The target is the Campylobacter UDP-4-amino-4,6-dideoxy-beta-L-AltNAc O-acetyltransferase, or possibly one domain of it: MIRLINFTELTKEQKMMVFDWRNDERVAKFMRSKNITLKEHLKFIDSLKSASDRLYFLVEENGEFIGVIDFINISDEECEFGLYANPNLKNQGAKLMQIIINYAFSELKVFRLNSCAYNFNEKAIALYEKLTLKFMTKMSYLRL

The starting design is a 92-residue minibinder: MSRREARRRLRRILRRIARVYRRRLRAARRAYPGARLWLRVVFINPDGTPGPTYRIRNLRDDDGLELRAELPDELPDLDGVSYEVIFTIERE

The two are predicted to dock like this:
Amino acid sequence: MIRLINFTELTKEQKMMVFDWRNDERVAKFMRSKNITLKEHLKFIDSLKSASDRLYFLVEENGEFIGVIDFINISDEECEFGLYANPNLKNQGAKLMQIIINYAFSELKVFRLNSCAYNFNEKAIALYEKLTLKFMTKMSYLRL
Amino acid sequence: MSRREARRRLRRILRRIARVYRRRLRAARRAYPGARLWLRVVFINPDGTPGPTYRIRNLRDDDGLELRAELPDELPDLDGVSYEVIFTIERE
Repeated sequence: MIRLINFTELTKEQKMMVFDWRNDERVAKFMRSKNITLKEHLKFIDSLKSASDRLYFLVEENGEFIGVIDFINISDEECEFGLYANPNLKNQGAKLMQIIINYAFSELKVFRLNSCAYNFNEKAIALYEKLTLKFMTKMSYLRL
Repeated sequence: MSRREARRRLRRILRRIARVYRRRLRAARRAYPGARLWLRVVFINPDGTPGPTYRIRNLRDDDGLELRAELPDELPDLDGVSYEVIFTIERE
């Protein structure tokens, strides 16, 4: 059973858990700001209370917190999505991706769902190609 | 570098991008079988502004992937090139 808990409704314990995940190096290396302070984290969560174009959810499956999903730049036509899996679990990315797609098309009713931009240069893409299928399972952490 | 050589190098970059994203695109196809799938590759000018955009789209309607790059006439600066990749899932 999948449950989506809006960030605006997180308990104090859940806010701290998500903060620890966000600052775990396995997650943080994919973020624009590598590490955040607790004050920044709590201020961000509070900002979501008045935001009409952004949604962040803690995802619970069968009583276990498996990750975070988000939707930003929400319009009638499209949104961007992001996610980060609980770094202490394995292989949650595909499941989180399924949940994102279902929510975007069934609840938000957008026409297009876009990843956040992923920055490359020619050398990086060639390296990813040679190593990739293993690295691309790290796509459980798609936030720029 | 000649225009012909630049186009060949551009095709090679776009094919590599397509190969890197193949697993994600296949997973999205399984998650939403009716969706159209494509990549948008935005080349970044040396001053950090967006340059030309290319699309790599899936040509198949079934559960398979056949990826093709759309190559407009405009060529990016390929010297030390960087780019952003956005993959898109679009419902019918």

Binder strand 4 (residues 83 to 90) and the loop residue R91 run along target residues F111 to F120, pairing through backbone hydrogen bonds. Binder helix 1 lies against the neighbouring target helices, from E122 and E129 at one end to Q98 at the other. The structures and effects on binding described here are a model's predictions, plausible but unmeasured. Each mutant is made from the working design, meaning the best so far, and compared with it.

## Mutant 1: A31T+T88L

With A31T+T88L, computed binding goes down sharply. Binder A31 sits against target Q98, while T88 touches target R112 and hydrogen-bonds to N114. Threonine may crowd the first site, and leucine cannot make that side-chain bond, but the mutant has no reliable pose and neither edit can be singled out.

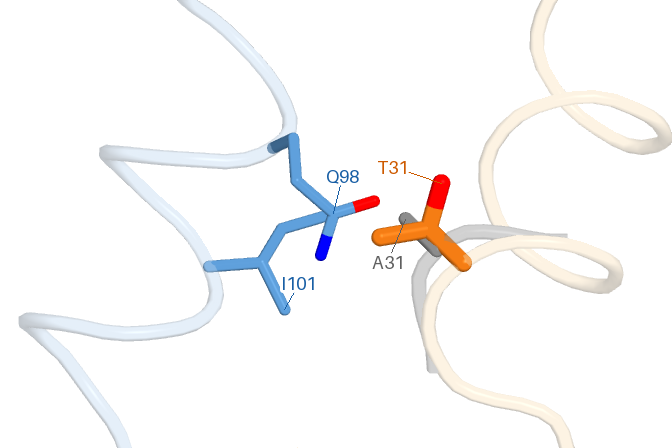
A31T laid onto the earlier pose near target Q98 and I101, with the old side chain gray, the new one orange and target residues blue. In every panel, a dashed line is a polar contact in that particular model; some don't hold up in repeat predictions, and the text doesn't count them.

## Mutant 2: R16S+V85E

R16S+V85E is predicted to impair binding severely, and the binder can no longer be placed with confidence. Serine gives up the salt bridge from R16 to target E129, and glutamate puts a charge where V85 meets target F120. Either could be costly.

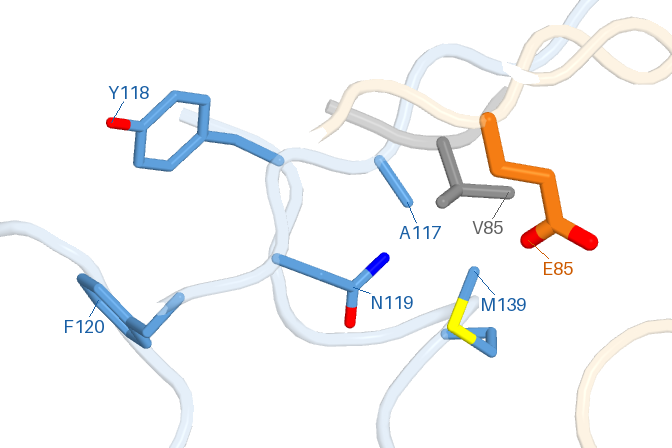
V85E beside target A117 to F120 and M139.

## Mutant 3: R91D

R91D leaves predicted affinity about level and is not kept. Aspartate loses the hydrogen bond to the backbone of target V110, but retains contact with F105 and backbone pairing with F111. New contacts, from binder V20 to target F120 and binder R40 to target N114, may compensate.

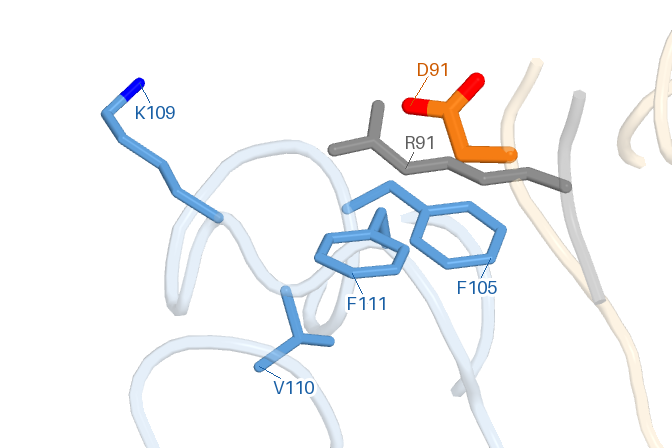
R91D near target F105, K109, V110 and F111.

## Mutant 4: R23D+R91Y

Predicted affinity falls steeply with R23D+R91Y. Binder R23 on helix 1 only grazes target T137, whereas R91 engages target F105, V110 and F111. Both positive charges disappear, but without a dependable pose the cause stays open.

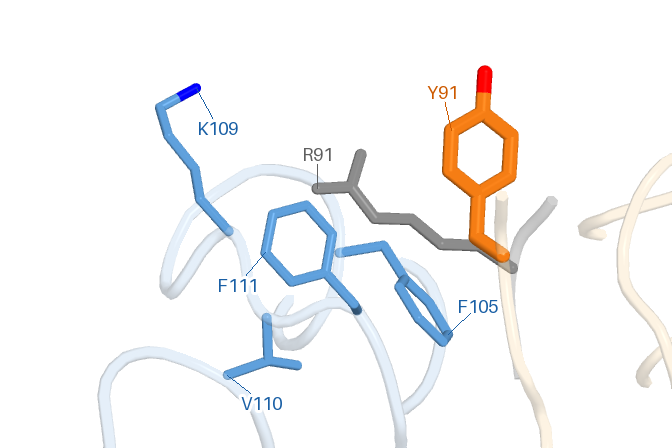
R91Y near target F105, K109, V110 and F111.

## Mutant 5: E84N

E84N is predicted to improve binding and enters the working design. On strand 4, glutamate rests against target A117 and N119, while asparagine only skims that stretch. No added contact explains the gain, though a shorter, neutral side chain may cost less to shield from water.

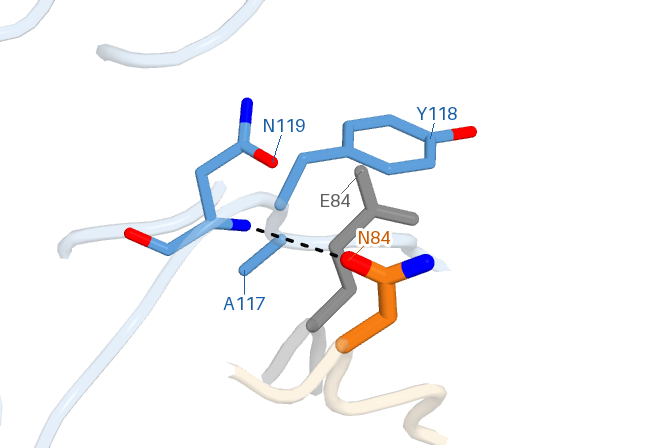
E84N opposite target A117, Y118 and N119.

## Mutant 6: F87I

Computed binding goes down with F87I. This mid-strand position keeps its backbone pairing with target S115, and isoleucine adds contact there, while binder A31 loses touch with target I101. Perhaps the ring fills space that a shorter, branched side chain cannot.

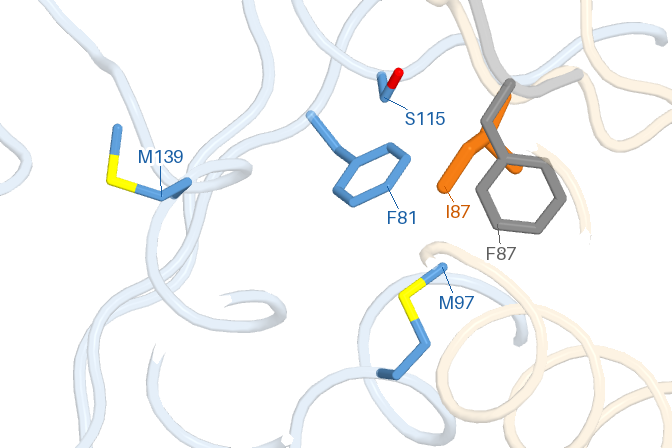
F87I among target F81, M97, S115 and M139.

## Mutant 7: N84Y

N84Y is predicted to impair binding. Unlike the lightly engaged asparagine, tyrosine presses against target C116 and Y118, and the binder shifts. Binder Y83 trades its packing and backbone pairing with target F120 for contact with N119, and binder I13 leaves target E122. The bulky ring seems to disturb this end of the strand.

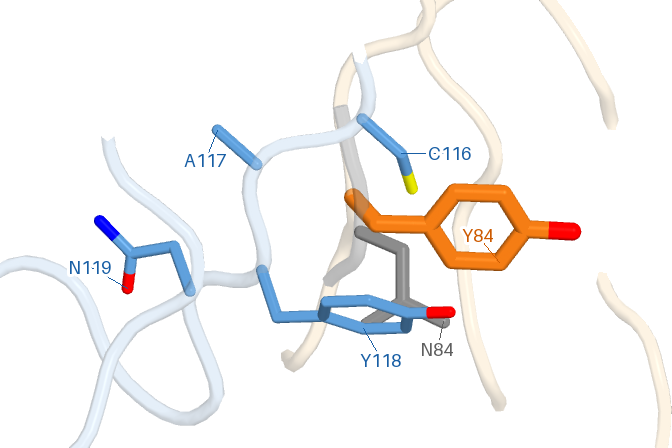
N84Y beside target C116 to N119.

## Mutant 8: A31S+F87V

With A31S+F87V, predicted affinity falls a long way. Binder S31 keeps target Q98 but loses I101, and V87 still pairs with target S115. A smaller residue at 87 could be to blame, as suspected for F87I, but the serine may contribute.

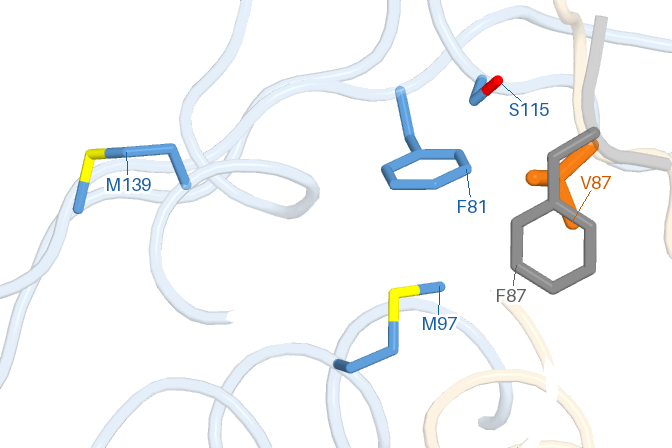
F87V among target F81, M97, S115 and M139.

## Mutant 9: T88S

T88S sends computed binding down. Serine preserves both the contact with target R112 and the hydrogen bond to N114, so the local contacts do not explain the drop. Binder R91 loses a bond to the backbone of target F105, and threonine's greater preference for strands may also matter.

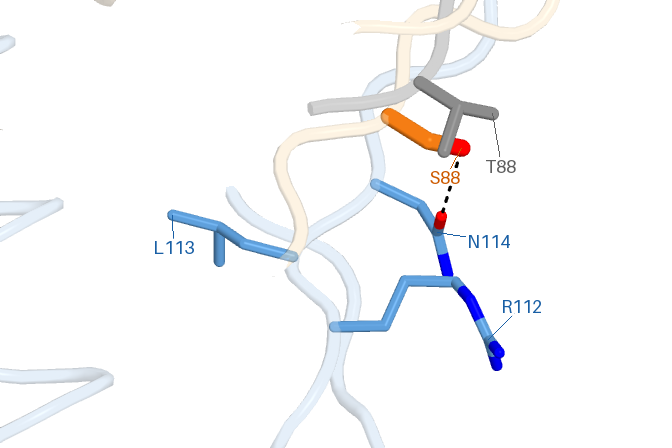
T88S opposite target R112, L113 and N114.

## Mutant 10: R91E

R91E is predicted to impair binding greatly, leaving no trustworthy pose. In the working design, arginine donates hydrogen bonds to the backbones of target F105 and V110, which glutamate's side chain cannot do. That is an incomplete explanation, since the starting design tolerates aspartate here.

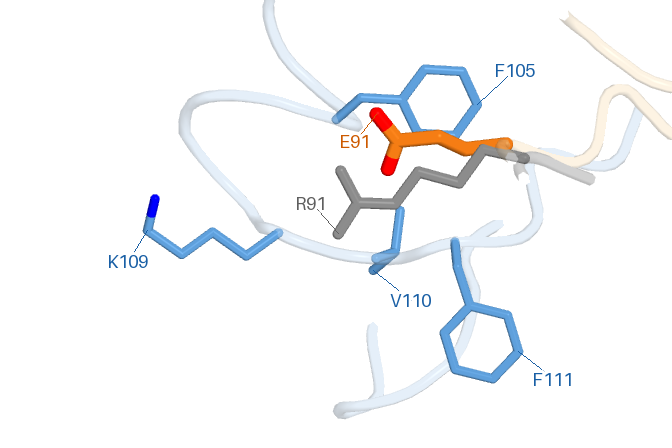
R91E near target F105, K109, V110 and F111.

## Mutant 11: F87S

Predicted affinity falls sharply with F87S. Backbone pairing with target S115 survives, and binder R24 adds a hydrogen bond to it. Alongside F87I, this suggests that position 87 needs hydrophobic bulk as well as a paired backbone.

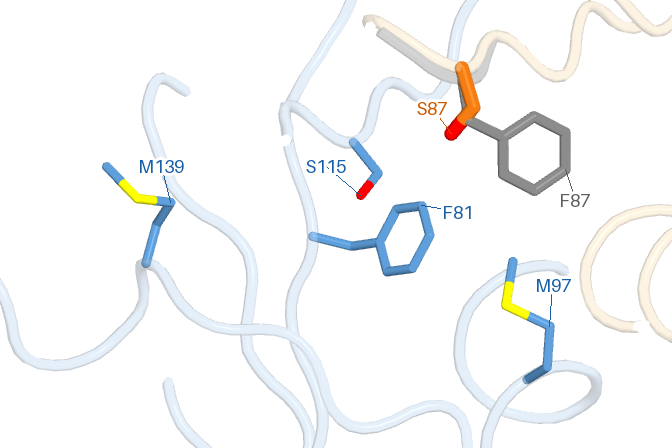
F87S among target F81, M97, S115 and M139.

## Mutant 12: R24P+Y83F

With R24P+Y83F, computed binding goes up, and both edits are carried forward. Binder R24 touches only target M139, whereas proline also meets F135 and M136. Binder F83 keeps target F120 and adds N121, I125 and a backbone hydrogen bond to N119. Binder R16 also regains its salt bridge to target E129.

Proline usually strains a helix, but less polar side chains plausibly suit these hydrophobic patches. The share of each edit is unknown.

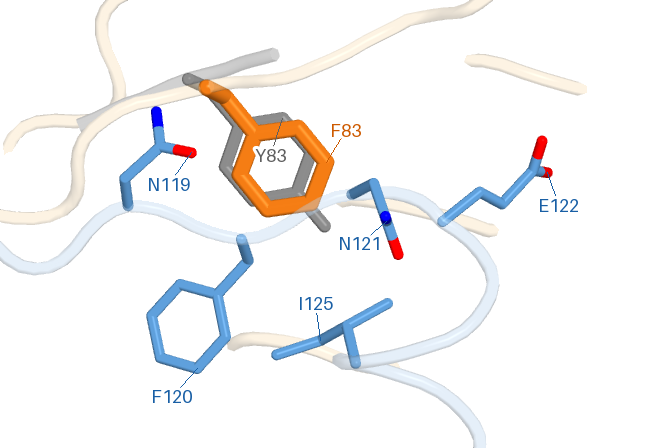
Y83F beside target N119 to E122 and I125.

## Mutant 13: V20R+R91D

Computed binding goes down heavily with V20R+R91D. On helix 1, V20 nestles among target I125, Y128, E129 and F135. Arginine keeps only Y128 of these and hydrogen-bonds to T132, while binder R16 loses its bridge to target E129. Binder D91 again lacks the bond to target V110, so both ends of the interface change.

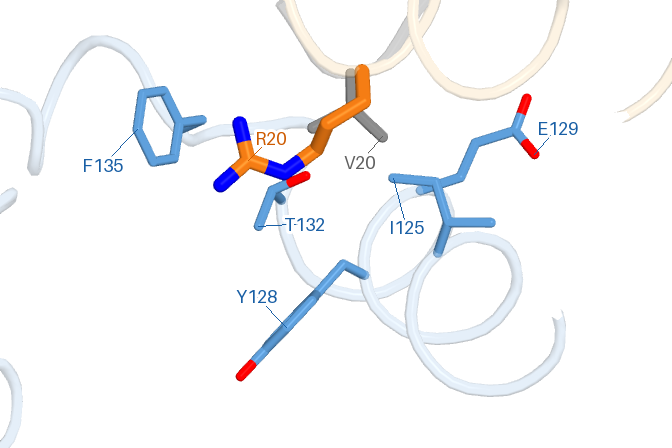
V20R among target I125, Y128, E129, T132 and F135.

## Mutant 14: I17A+F87Y

I17A+F87Y makes little difference to computed binding and is set aside. Alanine drops the contact of I17 with target I125. Binder F87 by now lies against target F81 and M139, and tyrosine instead meets S115 and Y118, while binder Y21 picks up target F81. Another aromatic residue appears acceptable at 87, at least in this pair.

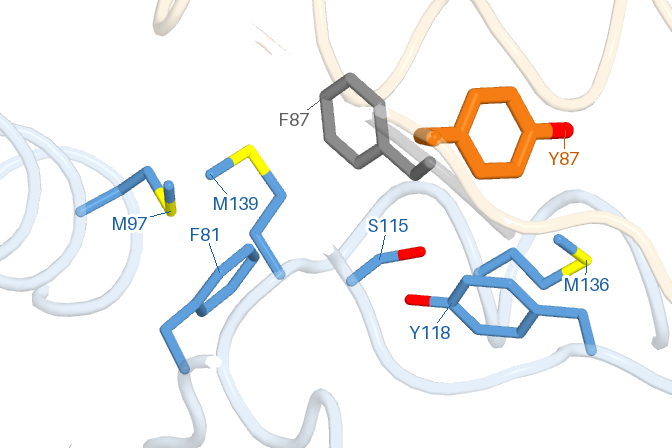
F87Y among target F81, M97, S115, Y118, M136 and M139.

## Mutant 15: N84S

Predicted affinity holds steady with N84S, so asparagine stays. In the working design, N84 touches target A117 and hydrogen-bonds to N119. Serine keeps that bond without the packing, suggesting that a small, neutral polar residue is enough.

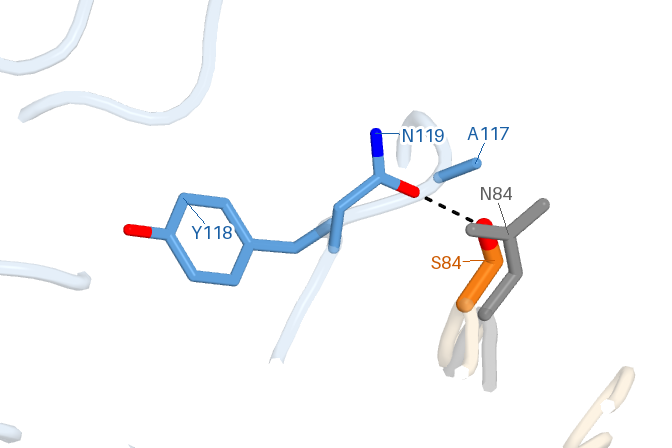
N84S opposite target A117, Y118 and N119.

## Mutant 16: V20R

V20R alone is predicted to impair binding. Arginine keeps target I125, Y128 and F135 and swaps E129 for L131, while binder R19 loses packing with target E129 and binder Y21 with target F120. A long, charged residue probably fits this largely nonpolar spot poorly. The bigger drop in mutant 13 hints that R91D adds a cost in that setting.

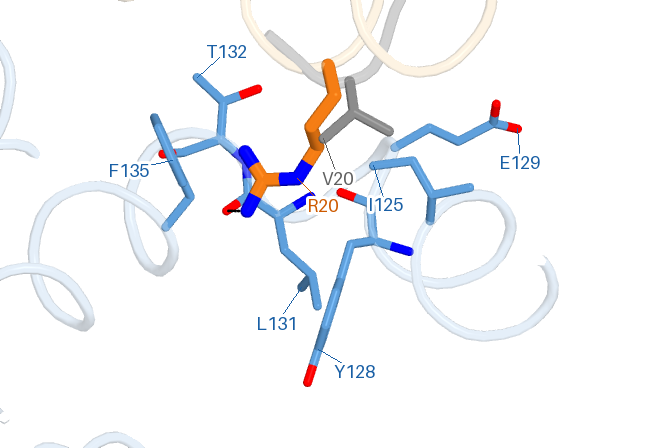
V20R among target I125, Y128, E129, L131, T132 and F135.

## Mutant 17: R9M+I89V

R9M+I89V leaves computed binding essentially unchanged and is not adopted. Methionine loses the salt bridge to target E122, but binder R12 forms one instead, which may cover the loss. Binder V89 gives up packing with target I101 and L113 while keeping F105 and the backbone pairing.

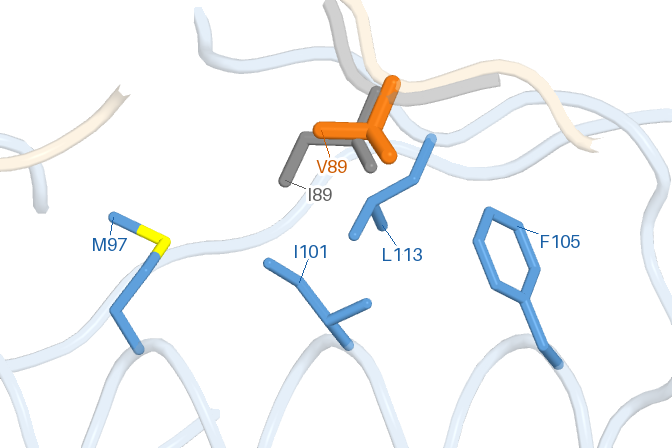
I89V near target M97, I101, F105 and L113.

## Mutant 18: A28Y+S82D

Predicted affinity rises with A28Y+S82D, and the pair joins the working design. On helix 1, A28 scarcely reaches target I101, whereas tyrosine lies against A94, M97 and M139. Binder A27 gains a backbone hydrogen bond to target Q98, though binder I89 loses packing with target L113. Binder position 82 only brushes target N119 to N121 before and after. The new aromatic packing is a plausible cause, but neither edit is tested alone.

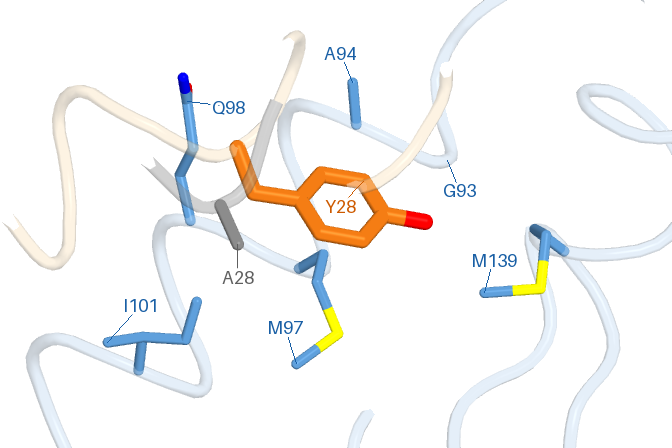
A28Y among target G93, A94, M97, Q98, I101 and M139.

## What this target wants

The best design is mutant 18, carrying R24P+A28Y+S82D+Y83F+E84N. Its interface is confidently modelled, and its predicted binding is far better than that of the starting design.

Its sequence is: MSRREARRRLRRILRRIARVYRRPLRAYRRAYPGARLWLRVVFINPDGTPGPTYRIRNLRDDDGLELRAELPDELPDLDGVDFNVIFTIERE

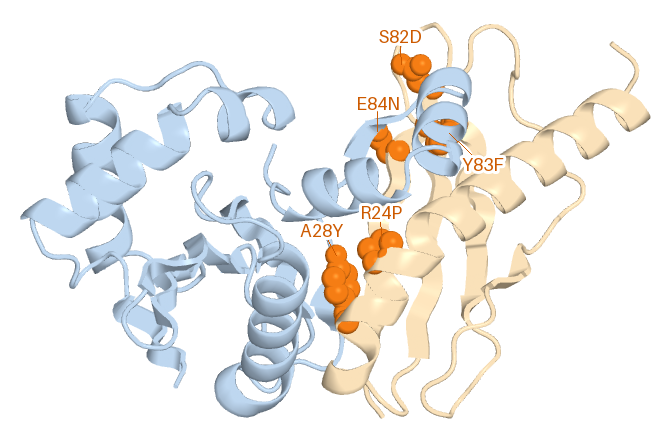
The whole final complex, with the target pale blue, the binder pale orange and side chains that differ from the start as orange spheres.

The predictions favor a binder strand whose backbone pairs with target F120, Y118, S115, L113 and F111, here through positions 83, 85, 87, 89 and 91. Side chains matter too. Binder position 87 does best with an aromatic ring, which in the final model meets target F81, M97 and M139, flanked by hydrophobic binder residues at 83, 85 and 89. Position 84 favors something small, neutral and polar, 88 prefers threonine to serine, and arginine is the safest choice at 91.

On helix 1, the favored design sets V20, Y21, P24 and Y28 against the hydrophobic target surface around I125, F135, M139 and M97, although P24 and Y28 are each supported only as part of a pair. Binder R9, R16 and R19 supply salt bridges to target E122 and E129.

The predictions argue against smaller, nonaromatic residues at binder position 87, tyrosine at 84, arginine at 20 and glutamate at 91. A31T+T88L, R16S+V85E and R23D+R91Y are also best avoided, although the responsible edit in each pair is unresolved.